Client: How does an antibody grip a surface where greasy side chains lie among charged ones? It has to cover the hydrophobic parts without stranding polar groups away from water. My target is a sequence annotated as valyl-tRNA synthetase from Ectothiorhodospiraceae, possibly a single domain.

The target is: MKMSLDGADGTYRIQGYADGEIRINDVRYGQSLLVAPDTLITEWGPTSLEAVGRTDFKPVHELDPEVVLLGTGARQIFPSRELMLGMFESGIGLEVMDTASACRTYNVLMSEGRRVVAALIIDQGR

The starting antibody Fv is: VH: QVQLVQSGAEVKKPGASVKVSCKAFGYTFDDYLFHWVRQAPGQGLEWVGWINFEIGVRRYAQKFQGRVTMTRDTSISTAYMELSRLRSDDTAVYYCARHSGMHPFSLDSWGQGTMVTVSS VL: DIQMTQSPSSVSASVGDRVTIACQASQYIFKSLNWYQQRPGKAPQLLIYATDKLQSGVPSRFSGSGSGTDFTLTINSLQPEDFATYYCQQFFFLKVTFGGGTKLEIK

Folding the sequences together gives this model.
């Protein structure tokens, strides 16, 4: 599901991440998602880093971000070589971190007015 | 383990071009970024740019846009950096560097450096 | 572009001392920062990547810390081989910026 905000006063802000849930604008999400300041895509698909492929990043390219934050669950785990190359080929910065750190980094970059997308994996066994 | 061997020192006049090579030896994958970093005498490190070795996508530091061209020849595991319209302040040691792991900007393998001297 | 400011530009210390080198980014870079050592006449060598991860073969007396814009390299119990120049390097947004360097000299 893709949701978009109107107006200059509204942004998607990550309010918390705990117990396998991400809280965004007072709503809790238990599945992996993409979040940008004006766009939220729920049910993004991948449930682990190993399941992430280039096609999962197609919605990200359509958002035209300066940087993508990849939250890989409880620990930082680098994605496949194929995924890294796809992001470099597009000229979009990819920063890999655990999901909790990605949530905090997203809020900082969003508050600085940066064009950021957070791709947040919620690892069910973590 | 990757070893990077660079071409020899060069002396050039202002206005000329120089092309530096960097050949990779040992166990390599073609999908790595090769970075070029220079160091003027007595000065710090300055990033010039990178090239993705397999597909040829490249990114240059702004100050070198229009004067630098990075290429590669995958058949001989060699990356190249060409700098044109040389000035005396381009006098520096030019390093190639790359990563050996999945972290493309952690440069754990460095060439020996190529001294480029620009003088009249 | 993100500017990296190192301080101090030089420091004098004795073998056995503890030394701290600071690096500041002009913008938030999370933990996308590396540290390099360069001995005179040699290519740089990676010491620490991603702020606090020690490169293979680097002695445990080296450590890194920080996040966001403020980062620190610490060398505990200096050894004679540690007298060199140290550089921080950011890698946020597919571009690289080095700090100006910190020369560590024997007192």

Consultant: It takes a match in both shape and chemistry. All the structures and binding changes we discuss are computed predictions, not laboratory measurements. HC and LC mark the binder's heavy and light chains, numbered sequentially along each chain rather than by an antibody scheme. Each round builds on the best design so far.

Client: Round 1 is LC F92L+F93V, in CDR-L3. What happens?

Consultant: It is a predicted loss. Two aromatic rings give way to smaller aliphatic groups, but neither this variant nor the start can be placed reliably on the target, so contacts cannot explain it.

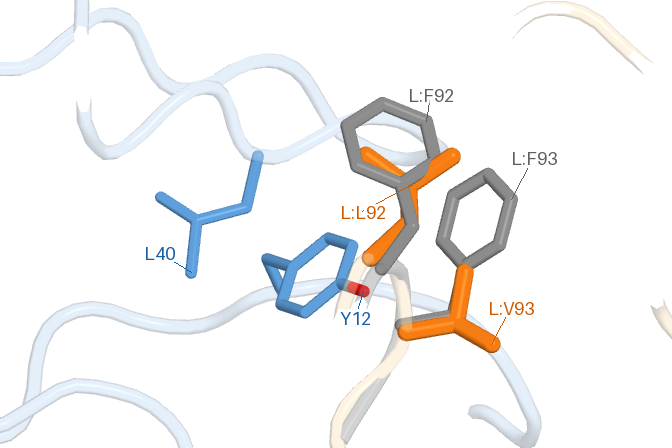
LC F92L+F93V is shown near target Y12 and L40, with old side chains gray, new ones orange and target residues blue. In every panel, a dashed line is a polar contact in that particular model; the description keeps to bonds found in a majority of the models.

Client: Round 2 pairs HC D31L + LC Y28G, in the first CDR of each chain.

Consultant: That is expected to reduce affinity. It removes a charge from one loop and a ring from the other, with no dependable pose to show which matters.

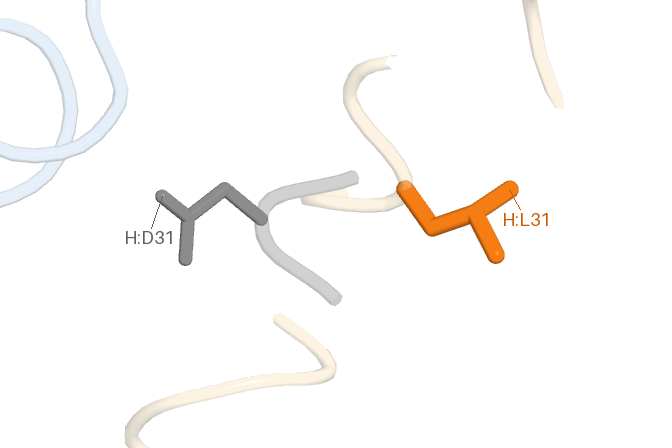
HC D31L is shown with no target residue close enough to draw.

Client: And round 3, HC L33I + LC F30P, in those same loops?

Consultant: Another predicted loss, so we keep the start. Isoleucine branches nearer the backbone and proline restricts it, but the binding geometry remains unresolved.

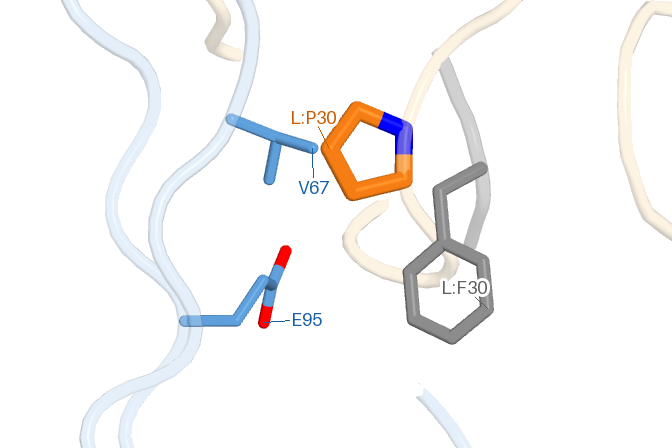
LC F30P is shown with target V67 and E95.

Client: Round 4 puts a CDR-H3 swap beside an earlier one: HC F105L + LC F93V.

Consultant: This pair is predicted to stabilize the complex and becomes the best design so far. A credible pose appears, with LC V93 against target E66 and HC L105 just grazing target F88. Trimming bulky rings may let the loops settle. Neither swap earns the credit alone, and LC F93V is also part of round 1's predicted loss.

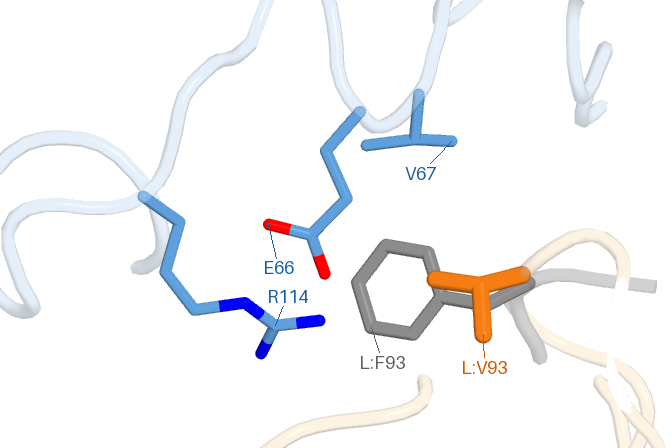
LC F93V is shown with target E66, V67 and R114.

Client: What about LC S32N alone, in CDR-L1, for round 5?

Consultant: A large predicted loss. LC S32 hydrogen-bonds to E95 on a target strand, and with asparagine the binder has no reliable placement. Asparagine can form hydrogen bonds too, so I infer that its longer amide fits poorly where a short hydroxyl reaches.

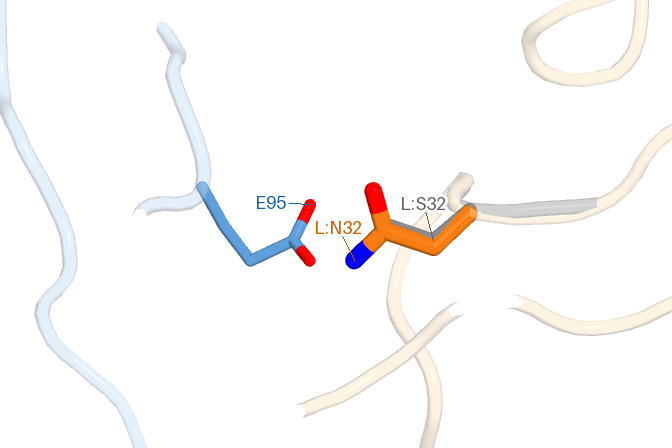
LC S32N is shown with target E95.

Client: Round 6 is HC P104V + LC S32N.

Consultant: It is expected to reduce affinity sharply. HC P104, in CDR-H3, rests against L85 and F88 on a target helix, and afterward the pose is uncertain. Proline may hold the loop's shape, but LC S32N alone could account for the result.

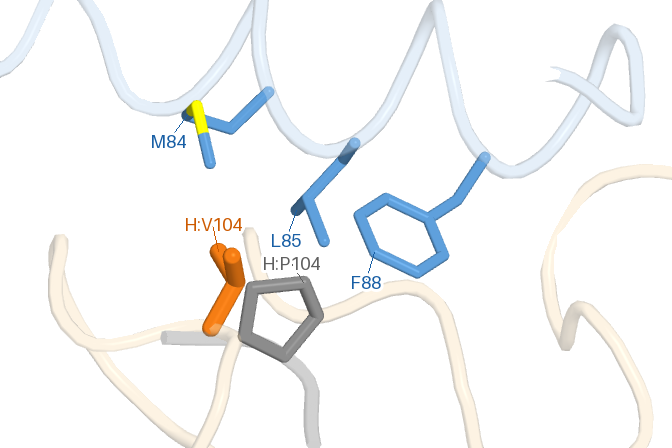
HC P104V is shown with target M84, L85 and F88.

Client: And HC M102L + LC S32N in round 7?

Consultant: That is predicted to destabilize the complex greatly. HC M102, also in CDR-H3, lies against target F78 and S80, whereas the variant has no clear docking. With LC S32N present, we cannot judge the leucine separately.

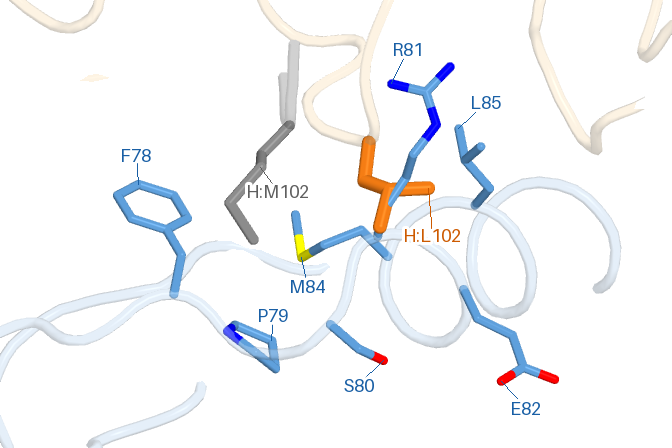
HC M102L is shown with target residues including F78, S80 and R81.

Client: Round 8 changes the partner: HC M102L + LC F30I.

Consultant: A predicted loss, though less severe, and we keep the round 4 design. Beforehand, LC F30 in CDR-L1 covers target M97 and S101; afterward, no pose is trustworthy. Branched side chains may substitute poorly for a flexible methionine or a flat ring, but either swap could be responsible.

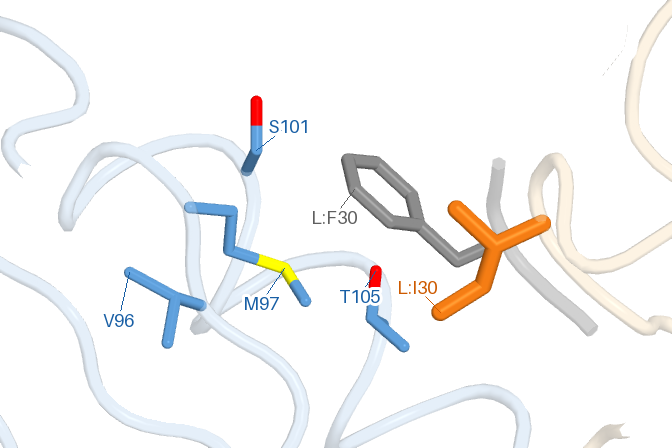
LC F30I is shown with target V96, M97, S101 and T105.

Client: How does round 9 fare, with HC W50Y + LC Q27G in CDR-H2 and CDR-L1?

Consultant: It is expected to enhance affinity, and both swaps carry forward. HC W50 only brushes target F88, while the tyrosine hydrogen-bonds to that residue's backbone. Glycine gives up LC Q27's hydrogen bond to target R114, but neighboring LC Y28 gains a backbone hydrogen bond to target E112. HC V57 also meets target E89, while LC V93 leaves target E66. The new hydroxyl, a more pliable CDR-L1, or both may help.

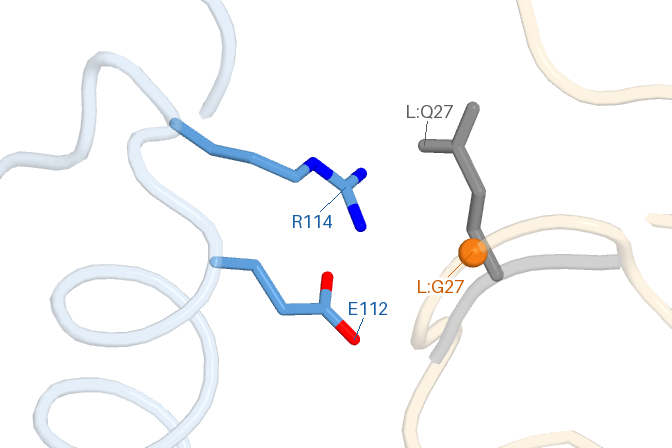
LC Q27G is shown with target E112 and R114.

Client: Round 10 is HC D31W, in CDR-H1.

Consultant: The predicted loss is large. HC D31 sits against target L85, and with tryptophan the pose becomes unreliable. A nearby leucine does not guarantee room for an indole; crowding or the lost charge may be the cause.

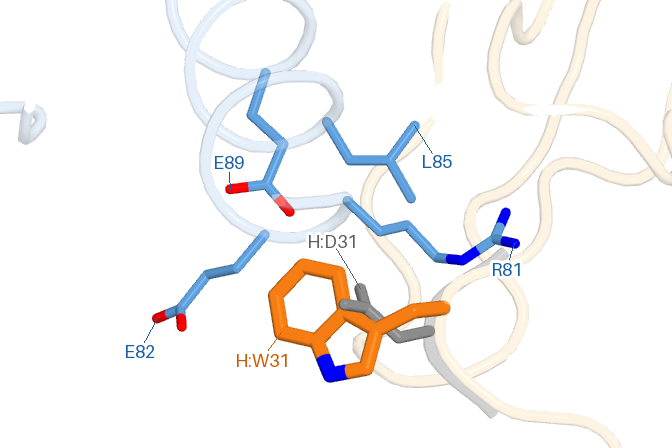
HC D31W is shown with target R81, E82, L85 and E89.

Client: What does LC Y28E+S32V do in round 11?

Consultant: It is predicted to destabilize the complex strongly, leaving no convincing pose. LC Y28 lies across T105, V108 and L109 on a target helix, and its backbone hydrogen-bonds to target E112 and R114. Glutamate would put a charge on that largely hydrophobic patch, while valine lacks the hydroxyl that LC S32 offers target E95. Both are plausible costs.

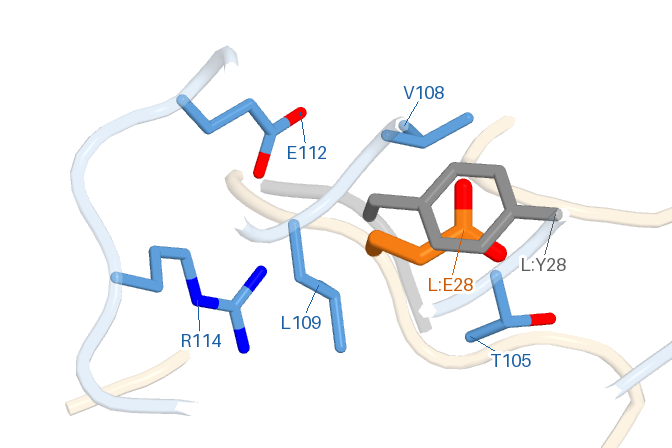
LC Y28E is shown with target T105, V108, L109, E112 and R114.

Client: Round 12 brings LC F30T+F92D.

Consultant: Expect greatly reduced affinity. LC F30 contacts target M97 and S101, and LC F92 nestles against target V67, E95 and L109. The variant cannot be positioned with confidence. It probably sacrifices hydrophobic cover, and the aspartate may also repel target E95.

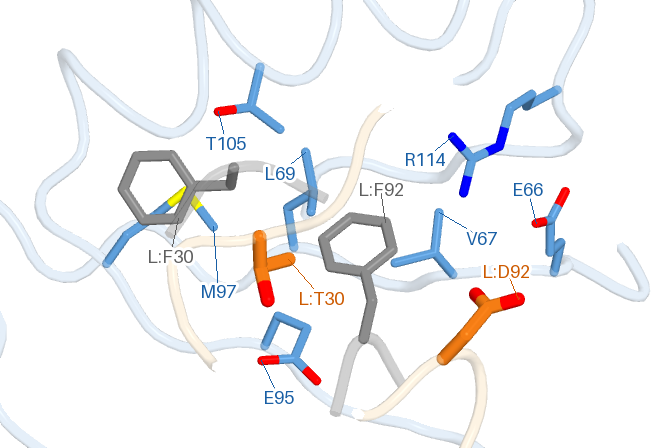
LC F30T+F92D is shown with target residues including V67, E95 and M97.

Client: Round 13 is HC H103Y, in CDR-H3.

Consultant: A predicted gain, making this the best design so far. The histidine leans on target F88. Tyrosine instead fits against target F78, M84, E95 and V96, and hydrogen-bonds to E95 and the backbone of V96. Its ring appears to suit the greasy surroundings while its hydroxyl satisfies polar groups on the strand.

Nearby contacts shift too. HC D30 gains packing and a salt bridge with target R81, and HC L33 moves from target L85 to F88. HC Y32 loses target R81, and HC M102 loses target F78. The single swap gets the credit, though some benefit may be indirect.

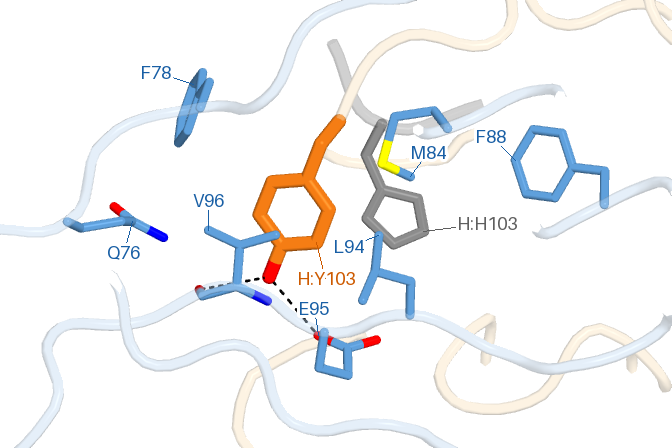
HC H103Y is shown with target residues including F78, M84, F88, E95 and V96.

Client: Round 14 tries LC S32N on this background.

Consultant: Again, a large predicted loss. The serine's hydrogen bond to target E95 goes, along with any dependable pose. The preference for serine over asparagine seems to survive the changes elsewhere.

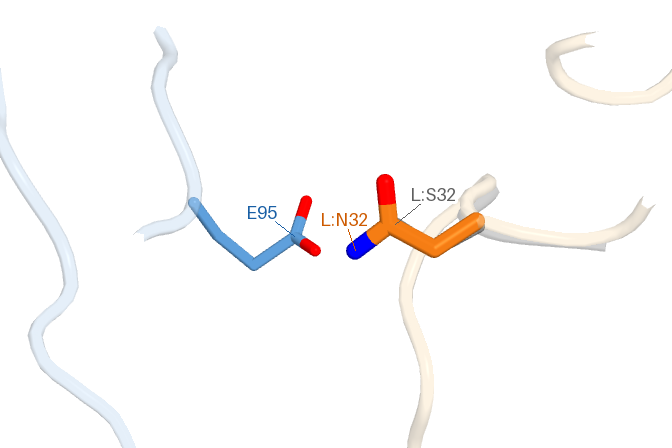
LC S32N is shown beside target E95.

Client: And round 15, HC Y50W+V57S, in CDR-H2?

Consultant: This is predicted to destabilize the complex, so neither swap stays. By now HC Y50 only skims target G91, and HC V57 skims target E89. Their replacements make similarly faint contact around target F88, which explains little. Elsewhere, HC D30 loses its salt bridge to target R81 and HC H99 loses target F88. That may outweigh new packing on target M84, V67 and G93.

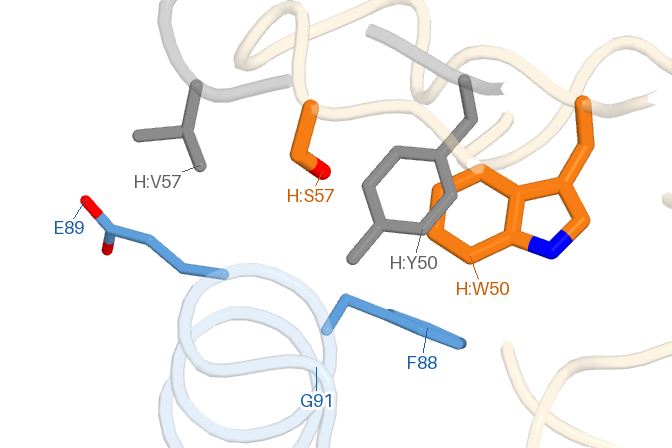
HC Y50W+V57S is shown with target F88, E89 and G91.

Client: Round 16 combines HC S100L + LC F30I.

Consultant: Together they are expected to reduce affinity substantially. In CDR-H3, the backbone of HC S100 hydrogen-bonds to target R81, whereas leucine finds no lasting contact. LC I30 meets target E95 and T105 instead of M97. The salt bridge from HC D30 and the packing of HC H99 disappear again, despite new contacts from HC D31, Y50 and M102. Leucine may displace its loop, but LC F30I also features in round 8's predicted loss, so the cause stays open.

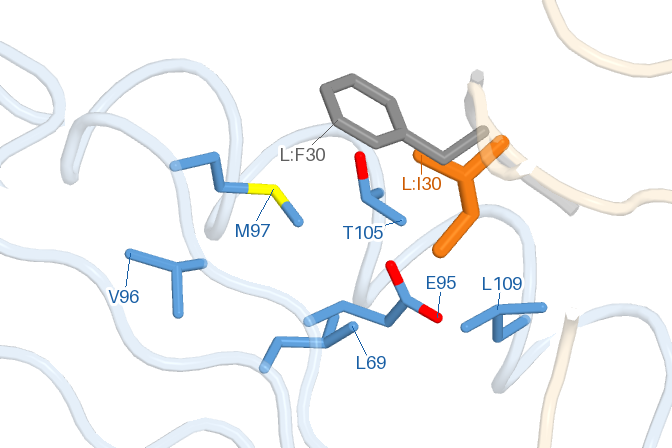
LC F30I is shown with target residues including E95, M97 and T105.

Client: Round 17 is HC Y103F + LC G27I.

Consultant: That brings a large predicted loss, with no well-defined pose. Phenylalanine keeps the ring of HC Y103 but lacks the hydroxyl for bonding to target E95 and V96. LC G27 hardly reaches target E112 and R114, yet isoleucine could crowd or stiffen that loop. We therefore cannot blame the missing hydroxyl alone.

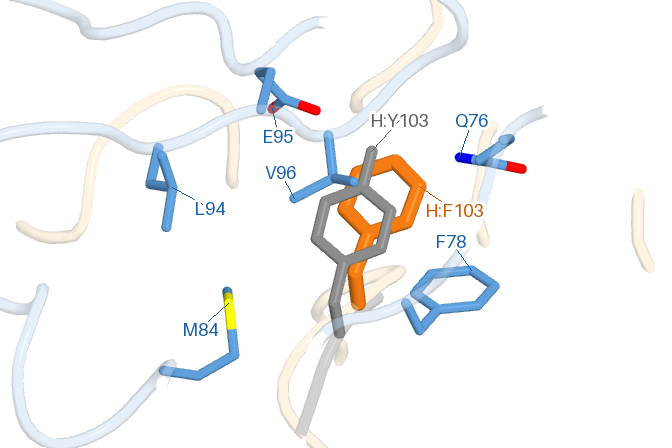
HC Y103F is shown with target residues including F78, M84, E95 and V96.

Client: Which design comes out best overall?

Consultant: The round 13 design, carrying HC W50Y+H103Y+F105L and LC Q27G+F93V. It represents a large predicted gain over the start, with moderate confidence in the modelled interface.

Its sequence is: VH: QVQLVQSGAEVKKPGASVKVSCKAFGYTFDDYLFHWVRQAPGQGLEWVGYINFEIGVRRYAQKFQGRVTMTRDTSISTAYMELSRLRSDDTAVYYCARHSGMYPLSLDSWGQGTMVTVSS VL: DIQMTQSPSSVSASVGDRVTIACQASGYIFKSLNWYQQRPGKAPQLLIYATDKLQSGVPSRFSGSGSGTDFTLTINSLQPEDFATYYCQQFFVLKVTFGGGTKLEIK

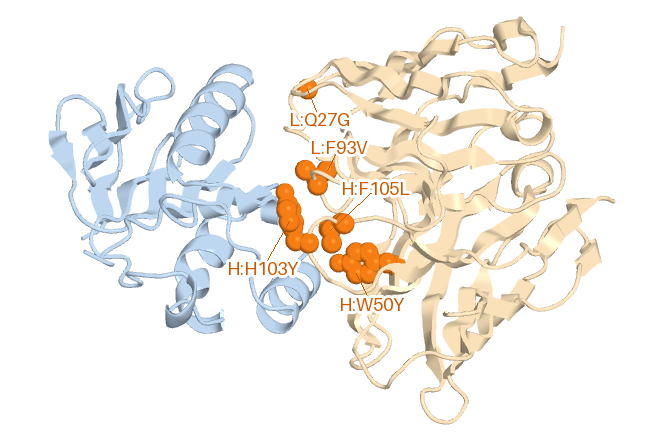
The whole final complex is shown with the target pale blue, the binder pale orange and side chains that differ from the start as orange spheres.

Client: So what does this target want from a binder?

Consultant: The predictions favor hydrophobic cover with precisely placed hydroxyls. The clearest evidence supports tyrosine at HC 103, among target F78, M84 and V96, and a small serine at LC 32, both hydrogen-bonding to target E95.

The other preferences rest mainly on contacts and paired swaps. Aromatic LC Y28, F30 and F92 cover the target surface around V67, M97 and L109. HC L33, H99 and L105 join LC L94 around target F88. Target R81 takes a salt bridge from acidic HC D30 and backbone hydrogen bonds from HC D31 and S100.

The predictions argue against asparagine at LC 32 and tryptophan at HC 31. More tentatively, they favor keeping HC 100 and LC 27 small, retaining the tyrosines at HC 50 and 103, and avoiding acidic or smaller replacements for the rings at LC 28, 30 and 92.